# Reshaping a minibinder for a bacterial HEPN domain-containing protein

Target sequence: MQAEMLELAKYRIGKAKECLADAIDAFEENRLSNSINRSYYAMFHATRALLAPESFDSKKHSSILGYFNQHYIASKKIDACYYQMIANAFRVRNKTDYDDFYIVSKAEAQQQLDNAQAFVGFIDDFIADMRYYK

Starting binder sequence: SIMELIYRVIESNLSEEDKAVLRRAVPRLDEEGEPLSPEAFEVIDRNLARLQAAVLDELRREGVEEEYKDLVVNPDQLAVTILEAVDYVDRLQ

Backbone model:
């Protein structure tokens, strides 16, 4: 792993952890839509951290998720449950932004927060392990 | 790769009108809060079952269904994969 790419990956994991902290704070303050939004972006930035060593970047969420899907999920390097977490988060976050009548439950926000915590932790550990393999 | 196969099956089974909707739907990295449009959700939802069947048929034809079916049976995963497919094929052109 090149030093520049490792530094970028560390920065993006830092962003993911900031988003995760924001999601926790919002959840505890009953700002559930904000918590869901931050949970998604925690997972998204963790995914971008994973892709830094691949020298892949894009302005489109679908391109980032597609690279993750193709190079980590389809290759079976990462269990599909993690892709399902971020894909579900993507759809739920979009619903809360578009549907004025969508009522966010505390249970749903808790599930997204739990998923974000598991996802970021897994990716952080995965990146640490793969620094040897490159 | 298997994802390239999946993407091409999905893209080839969508109308040009539906693909145009999906190409414009995905939020940009630098513009947080730009959600997927209701029109894009409708395109995905009305095509979801048919596209799943088409992909599973192709995986079966290739003899790899059991190995890769988990990439397309979850509806949330498939919904995002549809967006990926349209974006992927568009970028190749």

All structures and binding changes here come from computer predictions of each variant, and none has been measured.

## The flank around target Asn69 and Ala74

Q: What do the binder swaps Leu71→Glu and Arg91→Thr do to the strength of the complex?

A: They are predicted to weaken it greatly. Binder Leu71 starts out against target Ile73 and Ala74, while binder Arg91 only grazes target Ser63. A charge beside that nonpolar patch may be costly, but the variant cannot be placed reliably on the target, and neither swap is tested alone. The starting binder remains the template, the best design so far, on which each new one is built.

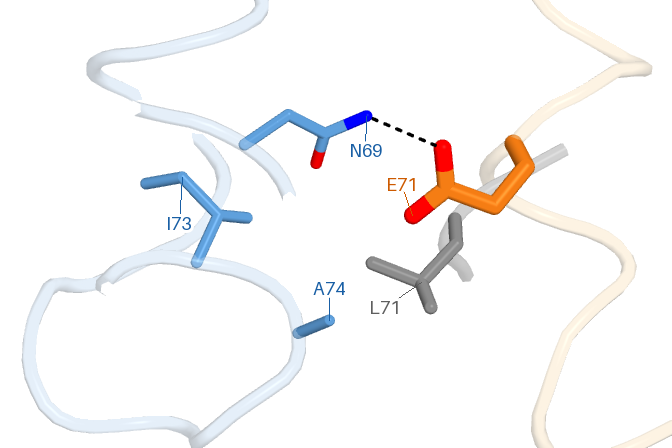
Binder Leu71→Glu near target Asn69, Ile73 and Ala74, with the old side chain gray, the new one orange and target residues blue. Each close-up shows one of several predicted models, with close polar atoms joined by dashes; the text goes by what most predictions agree on, which may be fewer bonds.

Q: True or false: the design with Asn74→Leu and Glu84→Leu binds less tightly than the template.

A: False; predicted binding is roughly equal. Binder position 74 touches target Gln84 either way. Binder Leu84 gives up glutamate's hydrogen bonds to target Asn69 and Tyr83 and rests against Ser62 and Leu65. Contacts also shift along the binder loop around Leu29, so gains and losses may cancel. Neither swap is kept.

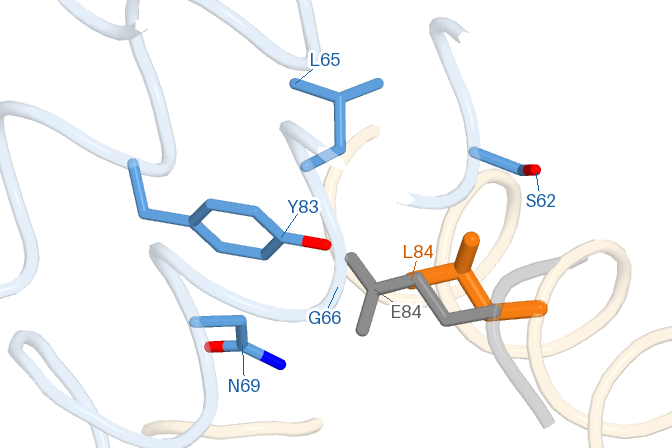
Binder Glu84→Leu among target Ser62, Leu65, Gly66, Asn69 and Tyr83.

## Target Lys60 and Arg91

Q: Could Pro27→Asp and Thr81→Val give the binder a tighter hold?

A: Yes, the modelled hold is tighter. Binder Pro27 leans on target Phe90, whereas Asp27 forms a salt bridge with target Lys60, and binder Leu29 and Val80 take up contact with Phe90. Binder position 81 only skims target Asn69 and Tyr83, before and after. The new charge pair is a plausible explanation, though the effects of the two swaps cannot be separated. Both enter the template.

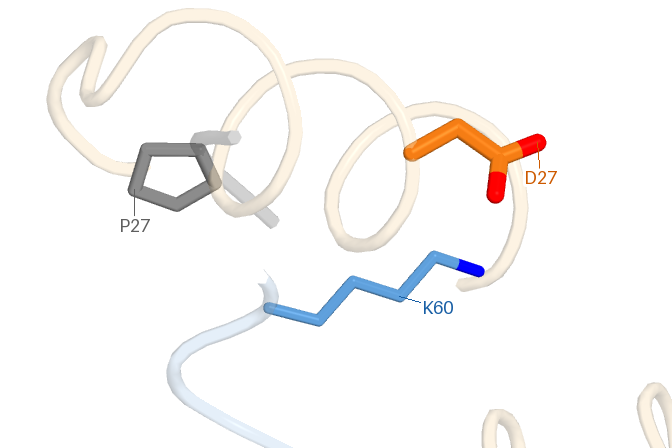
Binder Pro27→Asp beside target Lys60, with the old binder laid onto the new pose.

Q: True or false: relative to the template, Phe41→Asp would favor binding.

A: True, according to the prediction. Binder Phe41 lies against target Asn94 and Lys95, a polar setting for an oily ring. Asp41 instead makes a salt bridge with target Arg91 and a hydrogen bond to Tyr98. A small acid probably suits this positively charged area better, and Asp41 joins the template.

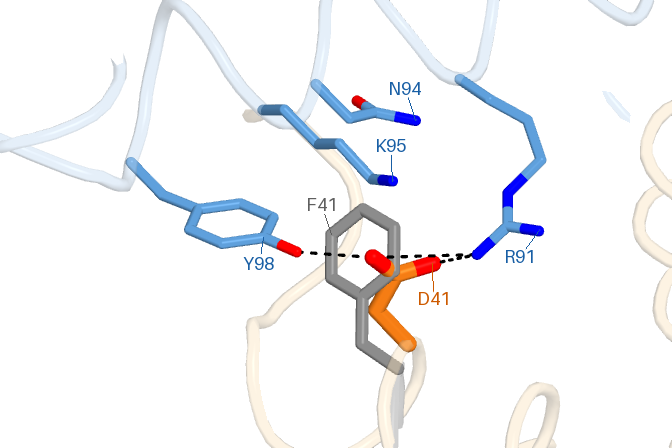
Binder Phe41→Asp with target Arg91, Asn94, Lys95 and Tyr98.

## Along the target helix from Tyr83 to Arg93

Q: What does Gln77→Ile do to the strength of the complex?

A: It strengthens the modelled complex. Binder Gln77 touches target Tyr83 and Gln84 and hydrogen-bonds to the latter. Ile77 keeps both neighbors without that bond. A polar group has to shed water to enter an interface, and its hydrogen bond may not repay that cost here. Ile77 is carried forward.

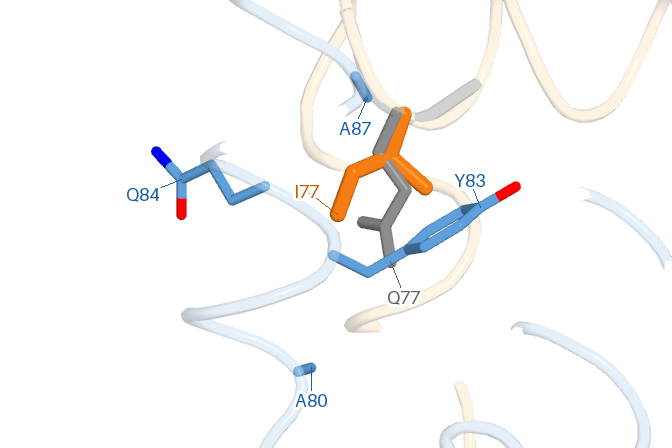
Binder Gln77→Ile facing target Ala80, Tyr83, Gln84 and Ala87.

Q: True or false: the design with Gly33→Phe and Val80→Asn binds less tightly than the template.

A: True, it is predicted to bind far less tightly. The backbone of binder Gly33 hydrogen-bonds to target Arg93, while Phe33 loses that bond and merely brushes target Tyr41. Binder Val80 nestles among target Leu65, Ala87 and Phe90. Asn80 hydrogen-bonds to target His61 and the Ala87 backbone but lets go of Leu65 and Phe90. An amide probably fits this hydrophobic patch poorly, although either swap could contribute. Both are dropped.

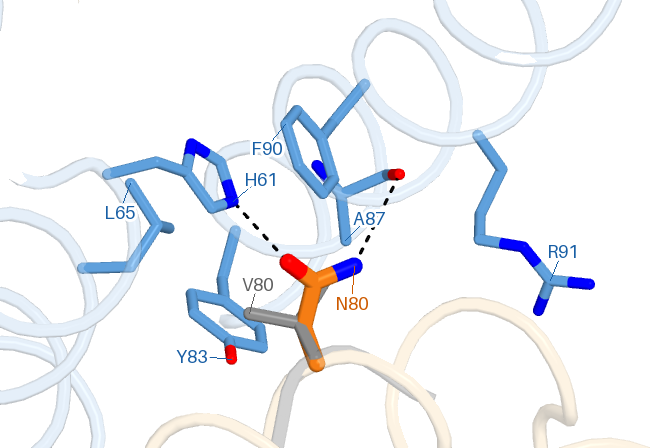
Binder Val80→Asn amid target His61, Leu65, Ala87 and Phe90.

Q: Could Gly33→Phe paired with Asp90→Glu tighten the binder's hold?

A: No, the computed hold is looser. Binder Glu90 reaches target Lys60 for a salt bridge, where Asp90 has no lasting contact. Binder Phe33 again loses the backbone bond to target Arg93 and finds no steady partner. Its presence in both weakened designs suggests that the loop benefits from glycine's flexibility, though the swap is never tested alone. The template stands.

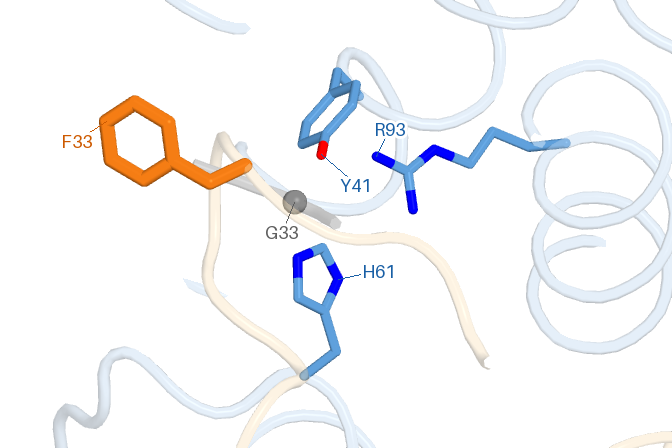
Binder Gly33→Phe with target Tyr41, His61 and Arg93.

Q: True or false: relative to the template, Ile77→Met would favor binding.

A: False; binding is expected to be essentially unaffected. Binder Met77 meets target Tyr83 and Gln84 just as isoleucine does. The site seems to accept a flexible nonpolar chain as readily as a branched one. Ile77 stays.

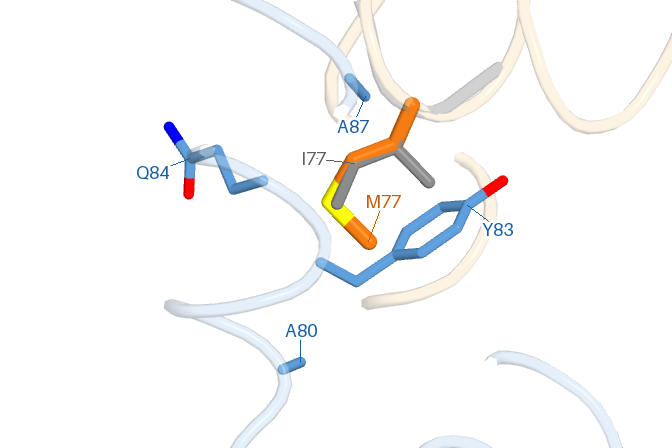
Binder Ile77→Met next to target Ala80, Tyr83, Gln84 and Ala87.

## Target Ala74 and Arg91

Q: What do Leu71→Val and Ala79→Asn do to the strength of the complex?

A: They weaken it sharply in the prediction. The shorter binder Val71 loses leucine's contact with target Ala74 and hardly reaches Asn69. Binder Asn79 keeps alanine's contact with target Arg91 and adds a hydrogen bond, but binder Asp45 loses its salt bridge to that arginine. Backbone bonds to target Lys59 and His61 also vanish. Either swap may be unseating the binder, and neither is kept.

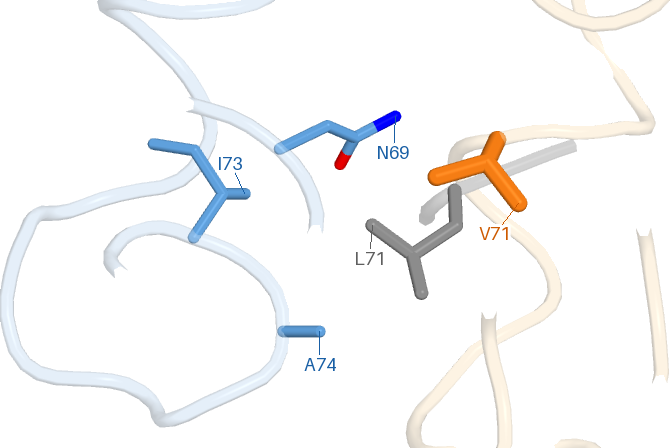
Binder Leu71→Val near target Asn69, Ile73 and Ala74.

## The binder loop from Leu29 to Pro35

Q: True or false: the Leu29→Met design binds less tightly than the template.

A: False; modelled binding is about equal. Like leucine, binder Met29 sits against target His61 and Phe90 and makes a backbone-to-backbone hydrogen bond with His61. These similarly sized nonpolar side chains appear to do the same job. The template keeps Leu29.

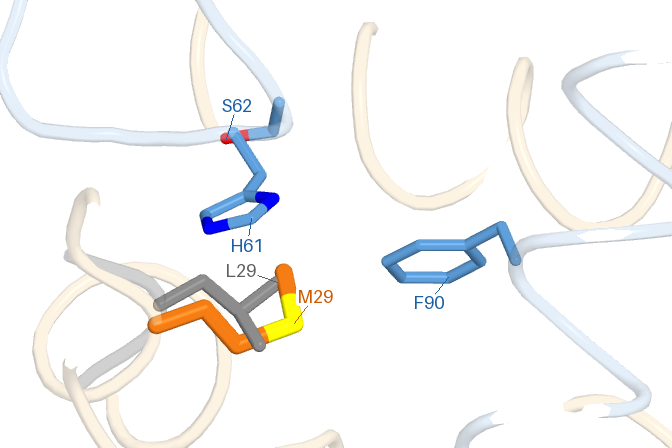
Binder Leu29→Met beside target His61, Ser62 and Phe90.

Q: Could Pro35→Asn give the binder a tighter hold?

A: No, the predicted hold stays similar. Binder Pro35 rests on target Asn94 and Asp97. Asn35 keeps those contacts and adds hydrogen bonds to target Arg93 and Asp97, but binder Gly33 loses its own bond to Arg93. This looks like a trade of polar contacts with little net gain, and Pro35 remains.

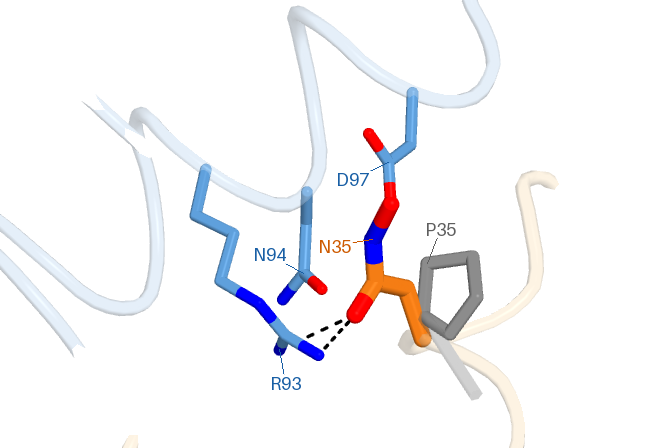
Binder Pro35→Asn alongside target Arg93, Asn94 and Asp97.

Q: True or false: relative to the template, Leu29→Phe would favor binding.

A: False; computed binding hardly changes. Binder Phe29 still touches target His61 and Phe90, but lacks leucine's backbone bond to His61. Binder Leu36 gains contact with target Phe90, which may compensate. The ring is tolerated but not adopted.

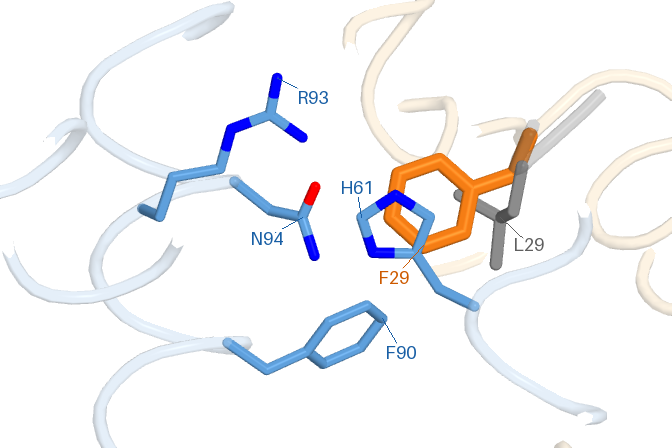
Binder Leu29→Phe with target His61, Phe90, Arg93 and Asn94.

Q: What do Leu29→Arg and Glu84→Ile do to the strength of the complex?

A: They are predicted to weaken it. Binder Arg29 abandons leucine's contacts with target His61 and Phe90 and only grazes Lys59. Binder Ile84 stays against target Gly66 but cannot make glutamate's hydrogen bonds to Asn69 and Tyr83. The earlier Leu84 design loses those bonds with no clear penalty, which casts suspicion on the charge at position 29 without proving it responsible. Both swaps are discarded.

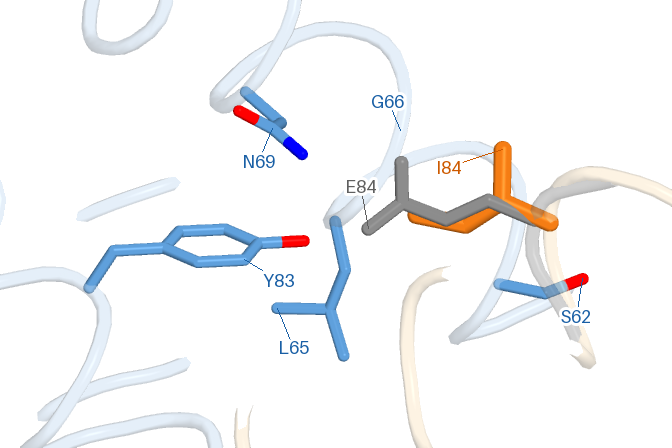
Binder Glu84→Ile among target Ser62, Leu65, Gly66, Asn69 and Tyr83.

## The start of the binder's fifth helix

Q: True or false: the Ile77→Ala design binds less tightly than the template.

A: False; the two are predicted to bind about equally. Binder Ala77 keeps contact with target Tyr83 but loses Gln84, while binder Val80 now reaches Tyr83 too. Since so small a residue suffices, isoleucine's advantage over glutamine probably owes more to its nonpolar character than to its bulk. Ile77 is retained.

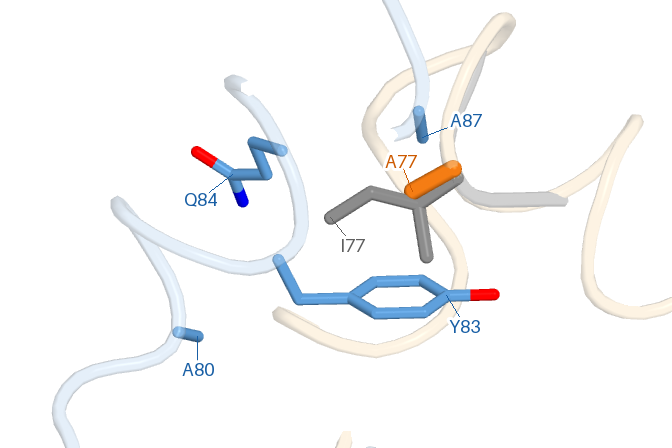
Binder Ile77→Ala opposite target Ala80, Tyr83, Gln84 and Ala87.

Q: Could Asp76→Thr tighten the binder's hold?

A: No, the modelled hold loosens. Binder Asp76 fits against target Ala87, Asn88 and Arg91 and hydrogen-bonds to Asn88. Thr76 retains only the Arg91 contact. Aspartate likely earns its place by accepting that bond while holding a negative charge near the arginine. It stays in the template.

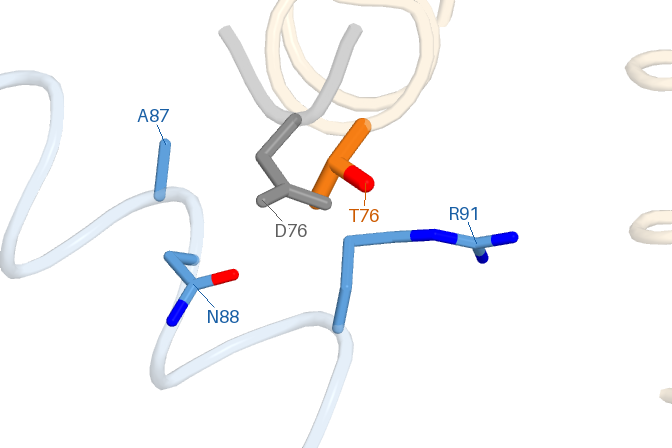
Binder Asp76→Thr by target Ala87, Asn88 and Arg91.

## The binder's first and fourth helices

Q: True or false: relative to the template, Glu11→Tyr would favor binding.

A: False; predicted binding is much the same. Neither glutamate nor tyrosine at binder position 11 makes lasting contact with the target, which probably explains why such different chemistry matters so little. The swap is set aside.

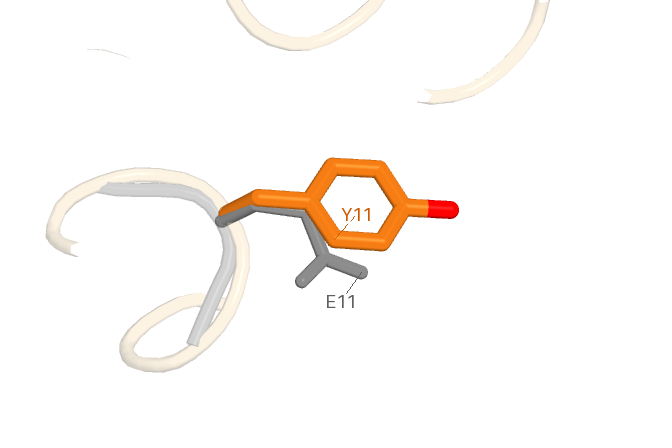
Binder Glu11→Tyr, with no target residue close enough to be drawn.

Q: What does Glu67→Asp do to the strength of the complex?

A: Nothing notable, in the prediction. Binder position 67 hydrogen-bonds to target Lys76 through its backbone, and that link survives the shortening of the side chain. The charge is also preserved. Glu67 remains.

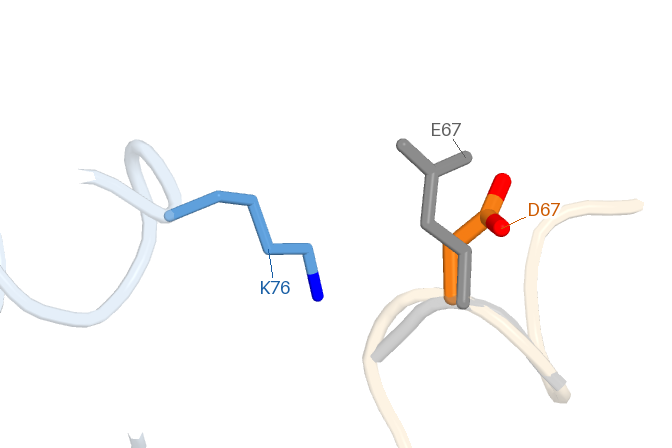
Binder Glu67→Asp beside target Lys76.

## The surface at target Tyr83 and Gln84

Q: True or false: the Ile77→Phe design binds less tightly than the template.

A: True, and the predicted loss is large. Binder Phe77 touches target Gln84 but loses isoleucine's contact with Tyr83. Elsewhere, binder Asn74 leaves target Gln84, binder Leu71 leaves target Ala74, and binder Leu29 loses its backbone bond to target His61. With alanine, isoleucine and methionine all accepted, the likely problem is a rigid ring too bulky for the gap. The template is unchanged.

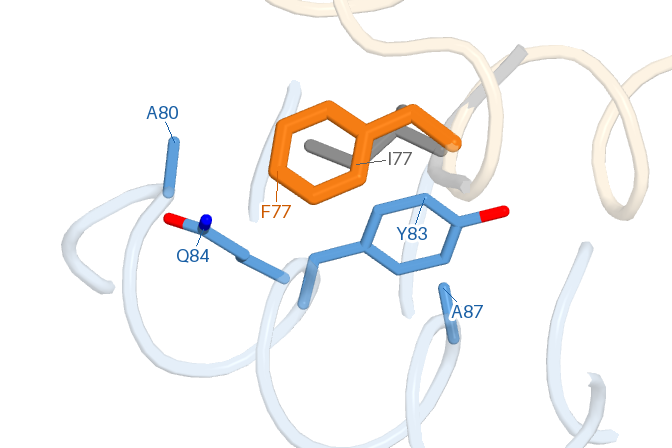
Binder Ile77→Phe facing target Ala80, Tyr83, Gln84 and Ala87.

## The whole interface

The best design carries Pro27→Asp, Phe41→Asp, Gln77→Ile and Thr81→Val. It is predicted to bind far better than the starting binder, and its interface is modelled with confidence.

Final binder sequence: SIMELIYRVIESNLSEEDKAVLRRAVDRLDEEGEPLSPEADEVIDRNLARLQAAVLDELRREGVEEEYKDLVVNPDILAVVILEAVDYVDRLQ

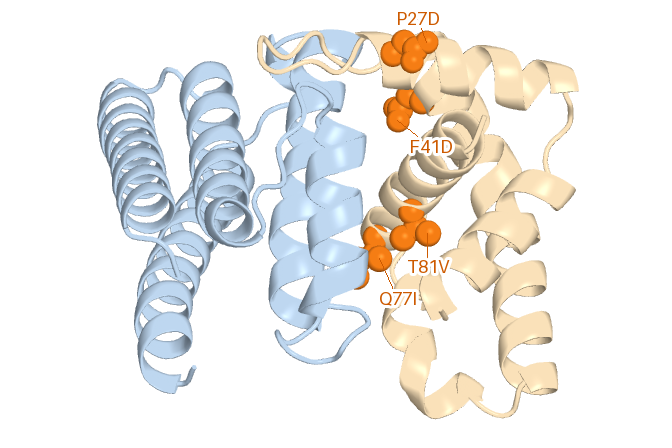
The final complex, with the target pale blue, the binder pale orange and side chains that differ from the start as orange spheres.

The predictions favor a nonpolar center. Binder Val80 covers target Leu65, Ala87 and Phe90, and binder Leu29 and Leu83 also meet Phe90. Binder position 29 accepts leucine, methionine or phenylalanine. Position 77, against target Tyr83, does best with a nonpolar side chain that has no ring.

Around that center, they favor acids. Binder Asp27 and Asp87 pair with target Lys60, binder Asp41 and Asp45 pair with target Arg91, and binder Asp76 hydrogen-bonds to target Asn88. The binder loop from Leu29 to Leu36 adds backbone bonds to target Lys59, His61, Arg93 and Asn94, while binder Leu71 covers target Ala74 on the flank.

The clearest things to avoid in the binder are Phe77 and Thr76, each of which lowers predicted binding by itself. Paired swaps also argue, less firmly, against Arg29, Phe33, Asn80, and a shorter or charged residue at position 71. An extra hydrogen bond or salt bridge is no guarantee of a predicted gain, especially when nonpolar contacts or the loop's backbone bonds are lost along the way.